A nanobody against plant ribosomal protein S6

The starting design is a nanobody whose three binding loops lie across a helix and neighbouring strands of the target, 30S ribosomal protein S6 from land plants. Structures and outcomes here all come from computation, and none has been measured.

Target: MPLYDFVVMVKPAVDRRGLVELMKRLGERVYSRNGVVTNIKSFGRVNLAYGIRKRDGRFFEGQMMQMSIMVPPAFPQELNFLNKDERLLRWMLIKNRGNNWSKVGKET

Starting nanobody: EVKLVESGGGLVQPGGSLRLSCAASGSIFRIFLMGWYRQTPGKQRDLVADIIGETDIRYGDSVKGRFTISRDNTKNTVYLQMNSLKPEDTAVYYCYGETLLSGSYWGQGTQVTVSS

Co-folded model of the target and the binder:
Amino acid sequence: MPLYDFVVMVKPAVDRRGLVELMKRLGERVYSRNGVVTNIKSFGRVNLAYGIRKRDGRFFEGQMMQMSIMVPPAFPQELNFLNKDERLLRWMLIKNRGNNWSKVGKET
Amino acid sequence: EVKLVESGGGLVQPGGSLRLSCAASGSIFRIFLMGWYRQTPGKQRDLVADIIGETDIRYGDSVKGRFTISRDNTKNTVYLQMNSLKPEDTAVYYCYGETLLSGSYWGQGTQVTVSS
């Protein structure tokens, strides 16, 4: 079962309750798909080197969270609902092979 | 089921210090957020401090600079170091936790009394 680092960047105006609710929704999705969350890390508020444009403006700051997850190979296909969540600036699912990033595959 | 148990409350003189502890028990691997709220009679619970992971910390305005929250990364235990205590800090202090799998959890509360 693949291991991923699931990284999310949340708008700075989202309060603590909203952040918690978002992270709980993401966790519930992982467990409901026979996955497991193995670690959680919060980076707090971070500066963005380049702004992220959304409908309500351009953002040079965000709240960055990471979940380490083990999920079935089909799990990434189920994340499209996040593209509709107005609280998110960006999300990434980064494959982790137990070592650092030494074997990152390339897309054609 | 998560159970939160507070300890360390008591009576202290103004200017004194107390250290609160809260231990989580039950079959839980990941408590996402832990923290402390306080309540005086007839009022709602107010945030004192919370922590996500080990480093993402928030304080209530009235306790900044006087209170320090910390979390043991190997245990589901959160601490609140309370310095320069004032009579206004007198309250029942509740431990609070959020998990990724279920709702919110509250402890039974521990009384802190600051009086001369």

Numbering runs sequentially along each chain, without an antibody scheme. Nanobody residues Phe32 and Leu100 cover a hydrophobic patch around target Met23 and Ile40, while Asp50 and Asp56 pair with target Arg16, and Glu98 with target Lys24. Substitutions are always in the nanobody, and each trial is compared with the incumbent, the best design so far.

Trial 1. Ile52 rests against target Arg16 and Ser42, and Leu100 against target Met23, Val37 and Ile40. Is Ile52Val/Leu100Ala neutral for binding?

Prediction: Yes, about neutral, so it is not kept. Ala100 only grazes the patch, but Val52 adds target Met65 and the Thr99 backbone hydrogen-bonds to target Lys24, perhaps compensating.

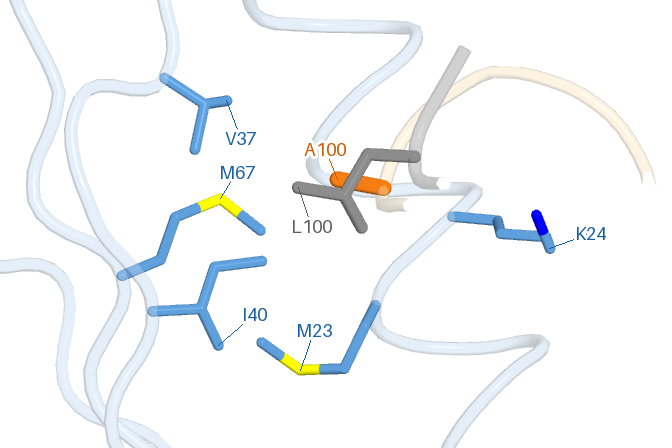
Leu100Ala near target Met23, Val37 and Ile40, with the old side chain gray, the new one orange and target residues blue. The close-ups each come from a single predicted structure, whose polar contacts are dashed; a bond that most other predictions lack is treated as absent in the text.

Trial 2. Arg30 hydrogen-bonds to the backbone of target Thr38. How does predicted affinity change with Arg30Trp?

Prediction: It holds roughly steady, and Arg30 stays. The tryptophan lies against target Ile40, apparently an even trade of a hydrogen bond for nonpolar contact.

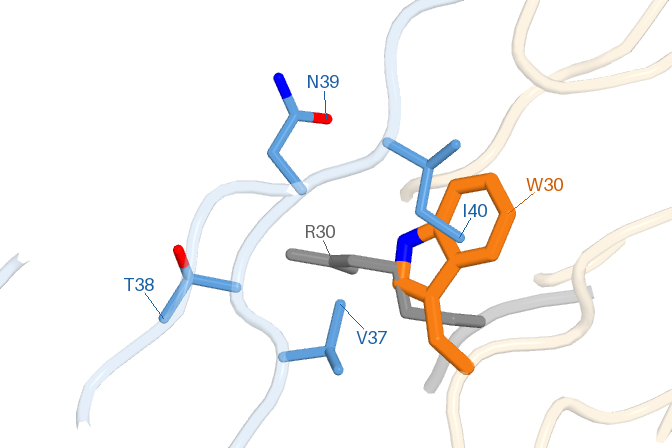
Arg30Trp beside target residues Val37 to Ile40.

Trial 3. Asp50 forms a salt bridge with target Arg16. Which binds more strongly, Asp50Thr or the incumbent?

Prediction: The incumbent. Threonine still hydrogen-bonds to the arginine but is uncharged, which suggests that the negative charge matters.

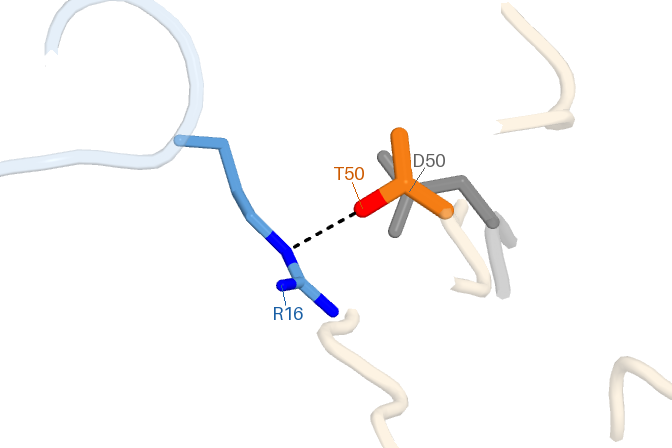
Asp50Thr with target Arg16.

Trial 4. Phe32 contacts target Val20, Met23, Ile40 and Met65. Arg58 lies against target Arg16, which Ile57 brushes, and Thr99 brushes target Lys24. Is Phe32His/Ile57Val/Arg58His/Thr99Leu worse at binding?

Prediction: Yes, worse. His58 removes a pairing of like charges, but His32 loses both methionines. A polar ring may suit this patch poorly, though no substitution is isolated.

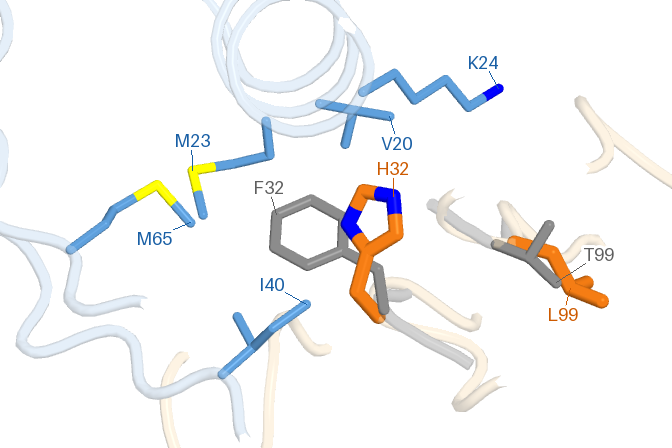
Phe32His and Thr99Leu with target Val20, Met23, Lys24, Ile40 and Met65.

Trial 5. Leu101 sits against target Tyr31, and the Ser102 backbone hydrogen-bonds to target Lys24. Leu33 skims target Arg16 and Val20, and Gly103 skims the lysine. What happens to binding with Leu33Ile/Leu101Asp/Ser102Val/Gly103Pro?

Prediction: It weakens. Asp101 puts a charge against the tyrosine, the bond from position 102 disappears, and Asp56 lets go of target Ser42. Any of these could contribute.

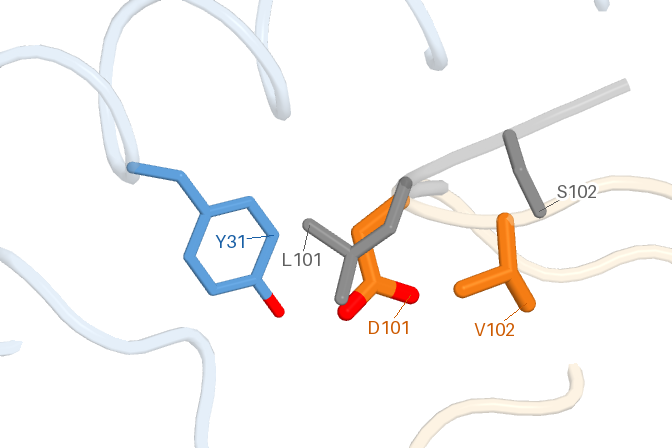
Leu101Asp and Ser102Val with target Tyr31.

Trial 6. Phe32 covers the hydrophobic patch, and Ser102 bonds to target Lys24. Is Phe32Tyr/Ser102Asn a neutral change?

Prediction: No, it is detrimental. Tyr32 loses target Met65 and Asn102 makes no lasting contact, although Arg30 gains a hydrogen bond to target Asn39. The added hydroxyl or the lost lysine bond may be responsible.

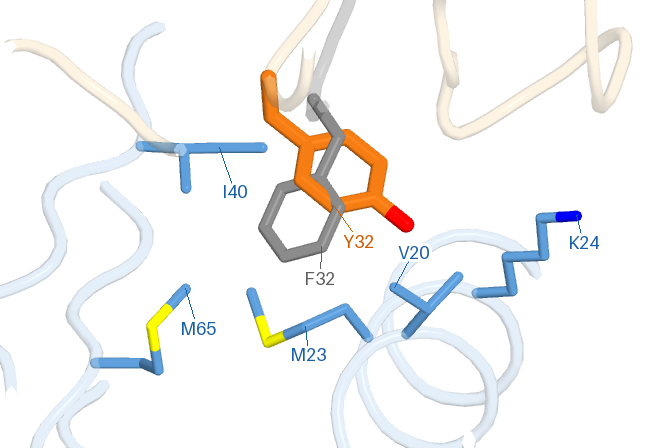
Phe32Tyr near target Val20, Met23, Ile40 and Met65.

Trial 7. Phe29 has no consistent contact, while Ile52 touches target Arg16 and Ser42. What does Phe29Val/Ile52Leu do to predicted affinity?

Prediction: It rises, and this becomes the incumbent. Val29 just reaches target Tyr31, Leu52 takes over target Met65 from Phe32, and Leu100 gains target Met67. Better nonpolar packing is plausible, with the credit shared.

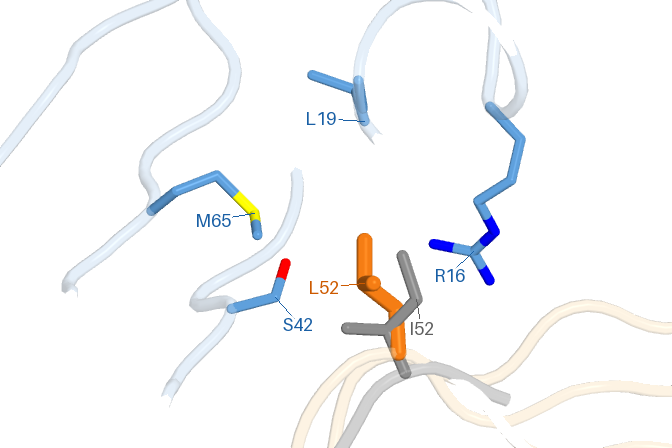
Ile52Leu among target Arg16, Leu19, Ser42 and Met65.

Trial 8. Phe32 now contacts target Val20, Met23, Lys24 and Ile40. Ile57 brushes target Arg16, Leu101 meets target Tyr31, and Ser102 bonds to the lysine. How does Phe32Arg/Ile57Leu/Leu101His/Ser102Gly rank against the incumbent?

Prediction: Far below it, with no reliable binding position found. Positive charge on a hydrophobic patch beside a lysine is one suspect among the four changes.

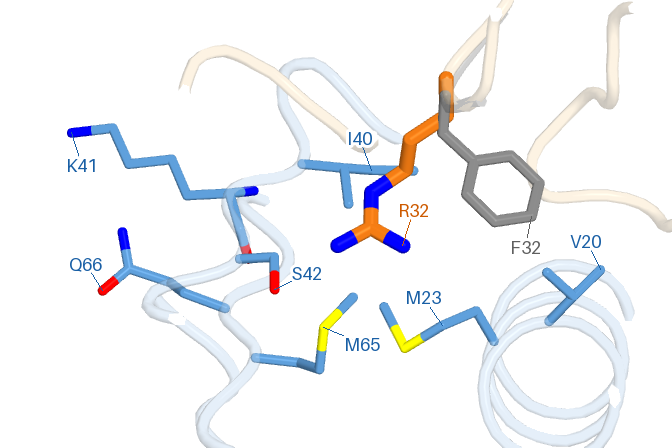
Phe32Arg laid onto the earlier design's pose, near target Val20, Met23, Ile40 and Met65.

Trial 9. Asp56 holds target Arg16 by a salt bridge and a backbone hydrogen bond, and also bonds to target Ser42. Glu98 pairs with target Lys24. Does Asp56Trp/Glu98Pro bind less well?

Prediction: Yes, far less, and its placement is uncertain. Removing both acids probably costs key charge pairs, while tryptophan's bulk or proline's rigidity could add strain.

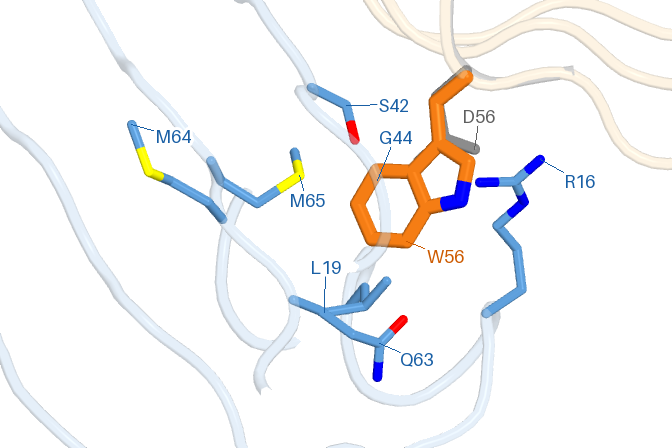
Asp56Trp laid onto the earlier design's pose, near target Arg16, Leu19, Ser42 and Met65.

Trial 10. Phe32 still spans target Val20, Met23, Lys24 and Ile40. What happens to binding with Phe32Val?

Prediction: It improves, and Val32 is carried forward. Valine keeps target Val20 and Met23, while Arg30 settles onto target Thr38 and Ile40 and bonds to the backbone of target Val37. Leu100 loses its methionine contacts, but the smaller side chain seems to let the first loop sit closer.

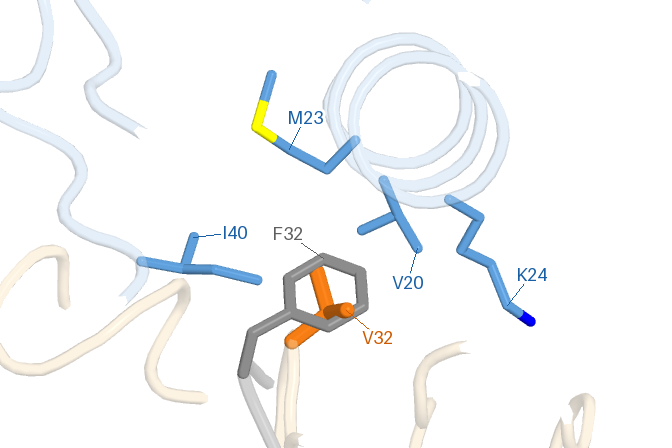
Phe32Val with target Val20, Met23, Lys24 and Ile40.

Trial 11. Nanobody Ile31 makes only glancing contact with target Ile40. Is Ile31Phe neutral?

Prediction: No, it weakens binding. The ring also only grazes the target. Despite gains elsewhere, Arg30 loses target Val37 and Ile40, and Val32 loses target Val20, so the extra bulk may shift the loop.

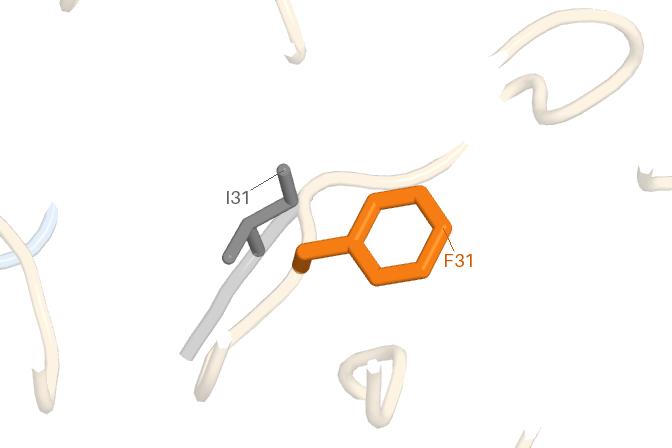
Ile31Phe, with no target residue close enough to be drawn.

Trial 12. Ile28 has no stable contact, and Glu54 skims target Asn39, Ile40 and Lys41. How does predicted affinity respond to Ile28Thr/Glu54Gln?

Prediction: It falls. Gln54 gains a hydrogen bond to target Asn39, and Thr28 stays clear of the target. Val29 slips off target Tyr31, hinting at an indirect effect, but the contacts give no clear explanation.

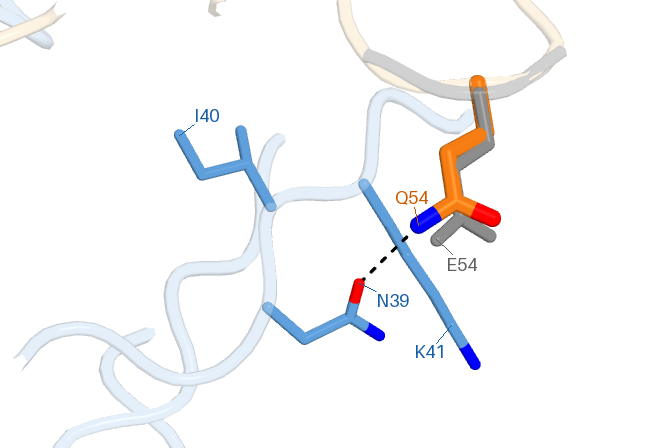
Glu54Gln beside target Asn39, Ile40 and Lys41.

Trial 13. Glu54 skims that same strand, and Thr55 lightly touches target Ser42. Which is stronger, Glu54Gln/Thr55Asp or the incumbent?

Prediction: They look equivalent, so the incumbent stays. Gln54 bonds to target Asn39 and pairs backbone to backbone with target Ile40, which Leu100 loses. Asp55 remains peripheral. This points tentatively to Ile28Thr as the previous trial's liability.

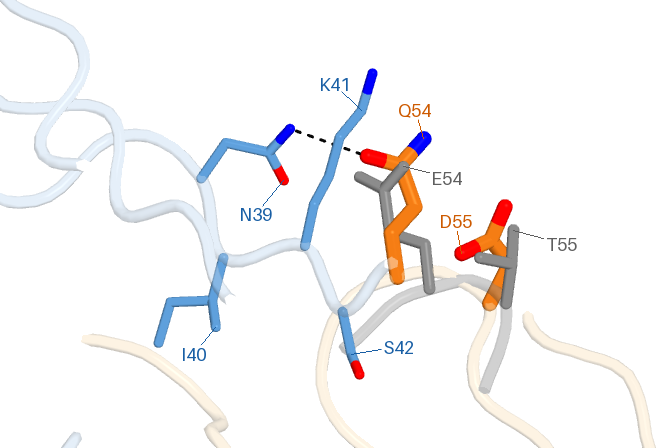
Glu54Gln and Thr55Asp along target residues Asn39 to Ser42.

Trial 14. Arg30 bonds to the backbone of target Val37 and Thr38 and lies on target Ile40. Glu54 and Thr55 skim the strand, and Ser104 skims target Lys24. Is Arg30Trp/Glu54Gln/Thr55Asp/Ser104Gly a poorer binder?

Prediction: No, a better one, and all four are kept. Trp30 lies along target Val37 to Ile40, with hydrogen bonds to target Tyr31 and Thr38. Gln54 repeats its two bonds, Asp55 bonds to the backbone of target Ser42, and Gly104 has no lasting contact.

Arg30Trp was neutral in the starting design, as was Glu54Gln/Thr55Asp in this one's parent. They may reinforce each other along the strand, perhaps with Val32 making room, but Ser104Gly could also contribute.

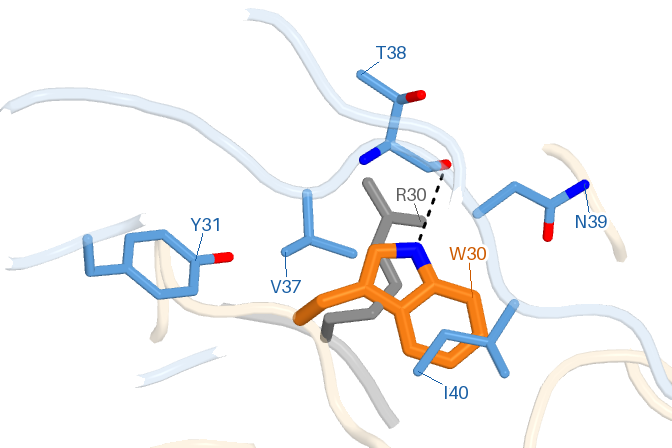
Arg30Trp with target Tyr31 and residues Val37 to Ile40.

Trial 15. Val29 touches target Tyr31, Val32 touches target Met23 and Ile40, Gln54 bonds to target Asn39 and Ile40, and Glu98 bridges target Arg17 and Lys24. What becomes of binding with Val29Ser/Val32Ile/Gln54Asp/Glu98Asp?

Prediction: It gets much weaker. Ser29 and Trp30 lose the tyrosine, Asp54 loses the asparagine, and the shorter Asp98 keeps only the lysine salt bridge. Ile32 swaps target Ile40 for Val20. The losses probably add up.

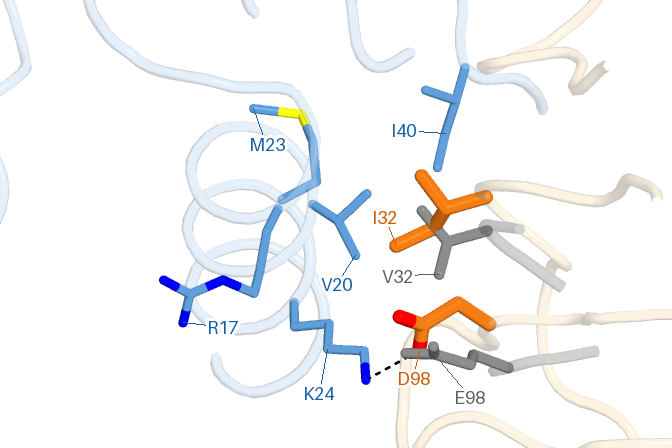
Val32Ile and Glu98Asp with target Arg17, Val20, Met23, Lys24 and Ile40.

Trial 16. Val32 rests on target Met23 and Ile40. Is Val32Ile neutral by itself?

Prediction: Yes, roughly, and Val32 stays. Isoleucine touches the same residues, so an extra carbon seems tolerated. The previous drop therefore probably involves the other substitutions.

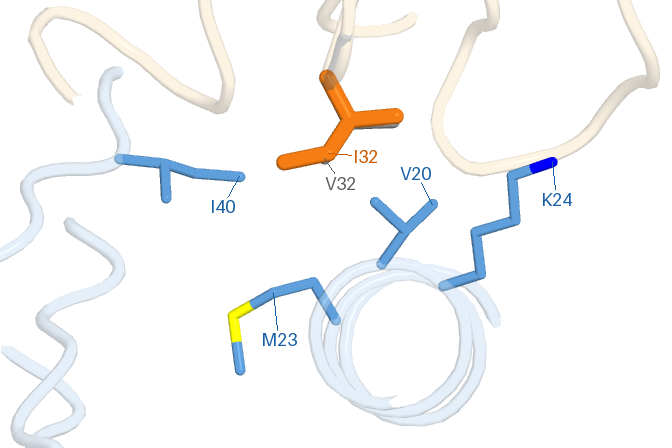
Val32Ile with target Val20, Met23, Lys24 and Ile40.

The best design is that of trial 14, carrying Phe29Val/Arg30Trp/Phe32Val/Ile52Leu/Glu54Gln/Thr55Asp/Ser104Gly. It is predicted to bind far better than the start, with a confidently modelled interface.

Final nanobody: EVKLVESGGGLVQPGGSLRLSCAASGSIVWIVLMGWYRQTPGKQRDLVADILGQDDIRYGDSVKGRFTISRDNTKNTVYLQMNSLKPEDTAVYYCYGETLLSGGYWGQGTQVTVSS

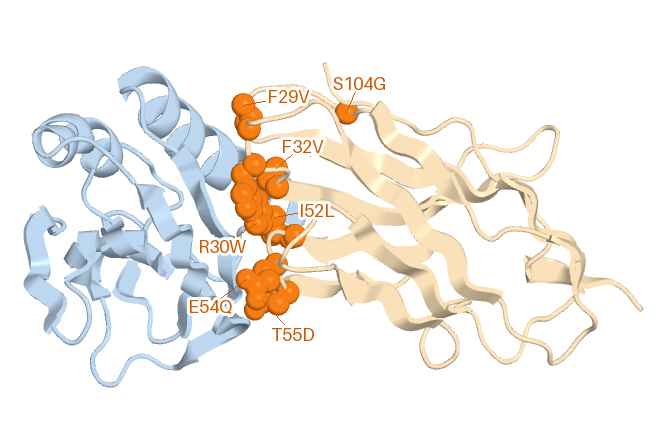
The final complex, with the target pale blue, the nanobody pale orange and side chains that differ from the start as orange spheres.

The predictions favor acids facing the target's basic helix: Asp50 and Asp56 for target Arg16, and Glu98 for target Arg17 and Lys24. On the hydrophobic patch they favor valine or isoleucine at nanobody position 32. The best design surrounds it with Leu52 on target Leu19, Val20 and Met65, and Leu100 on target Met23, Val37 and Ile40, while Val29 and Leu101 meet target Tyr31. Along the target strand from Val37 to Ser42, the favored arrangement is Trp30 together with the hydrogen-bonding Gln54 and Asp55.

Single substitutions argue against removing the charge at position 50 or placing phenylalanine at 31. Combined ones advise, less firmly, against polar or charged residues at 32 and 101, replacing Asp56 or Glu98, and giving up the backbone bond from Ser102 to target Lys24.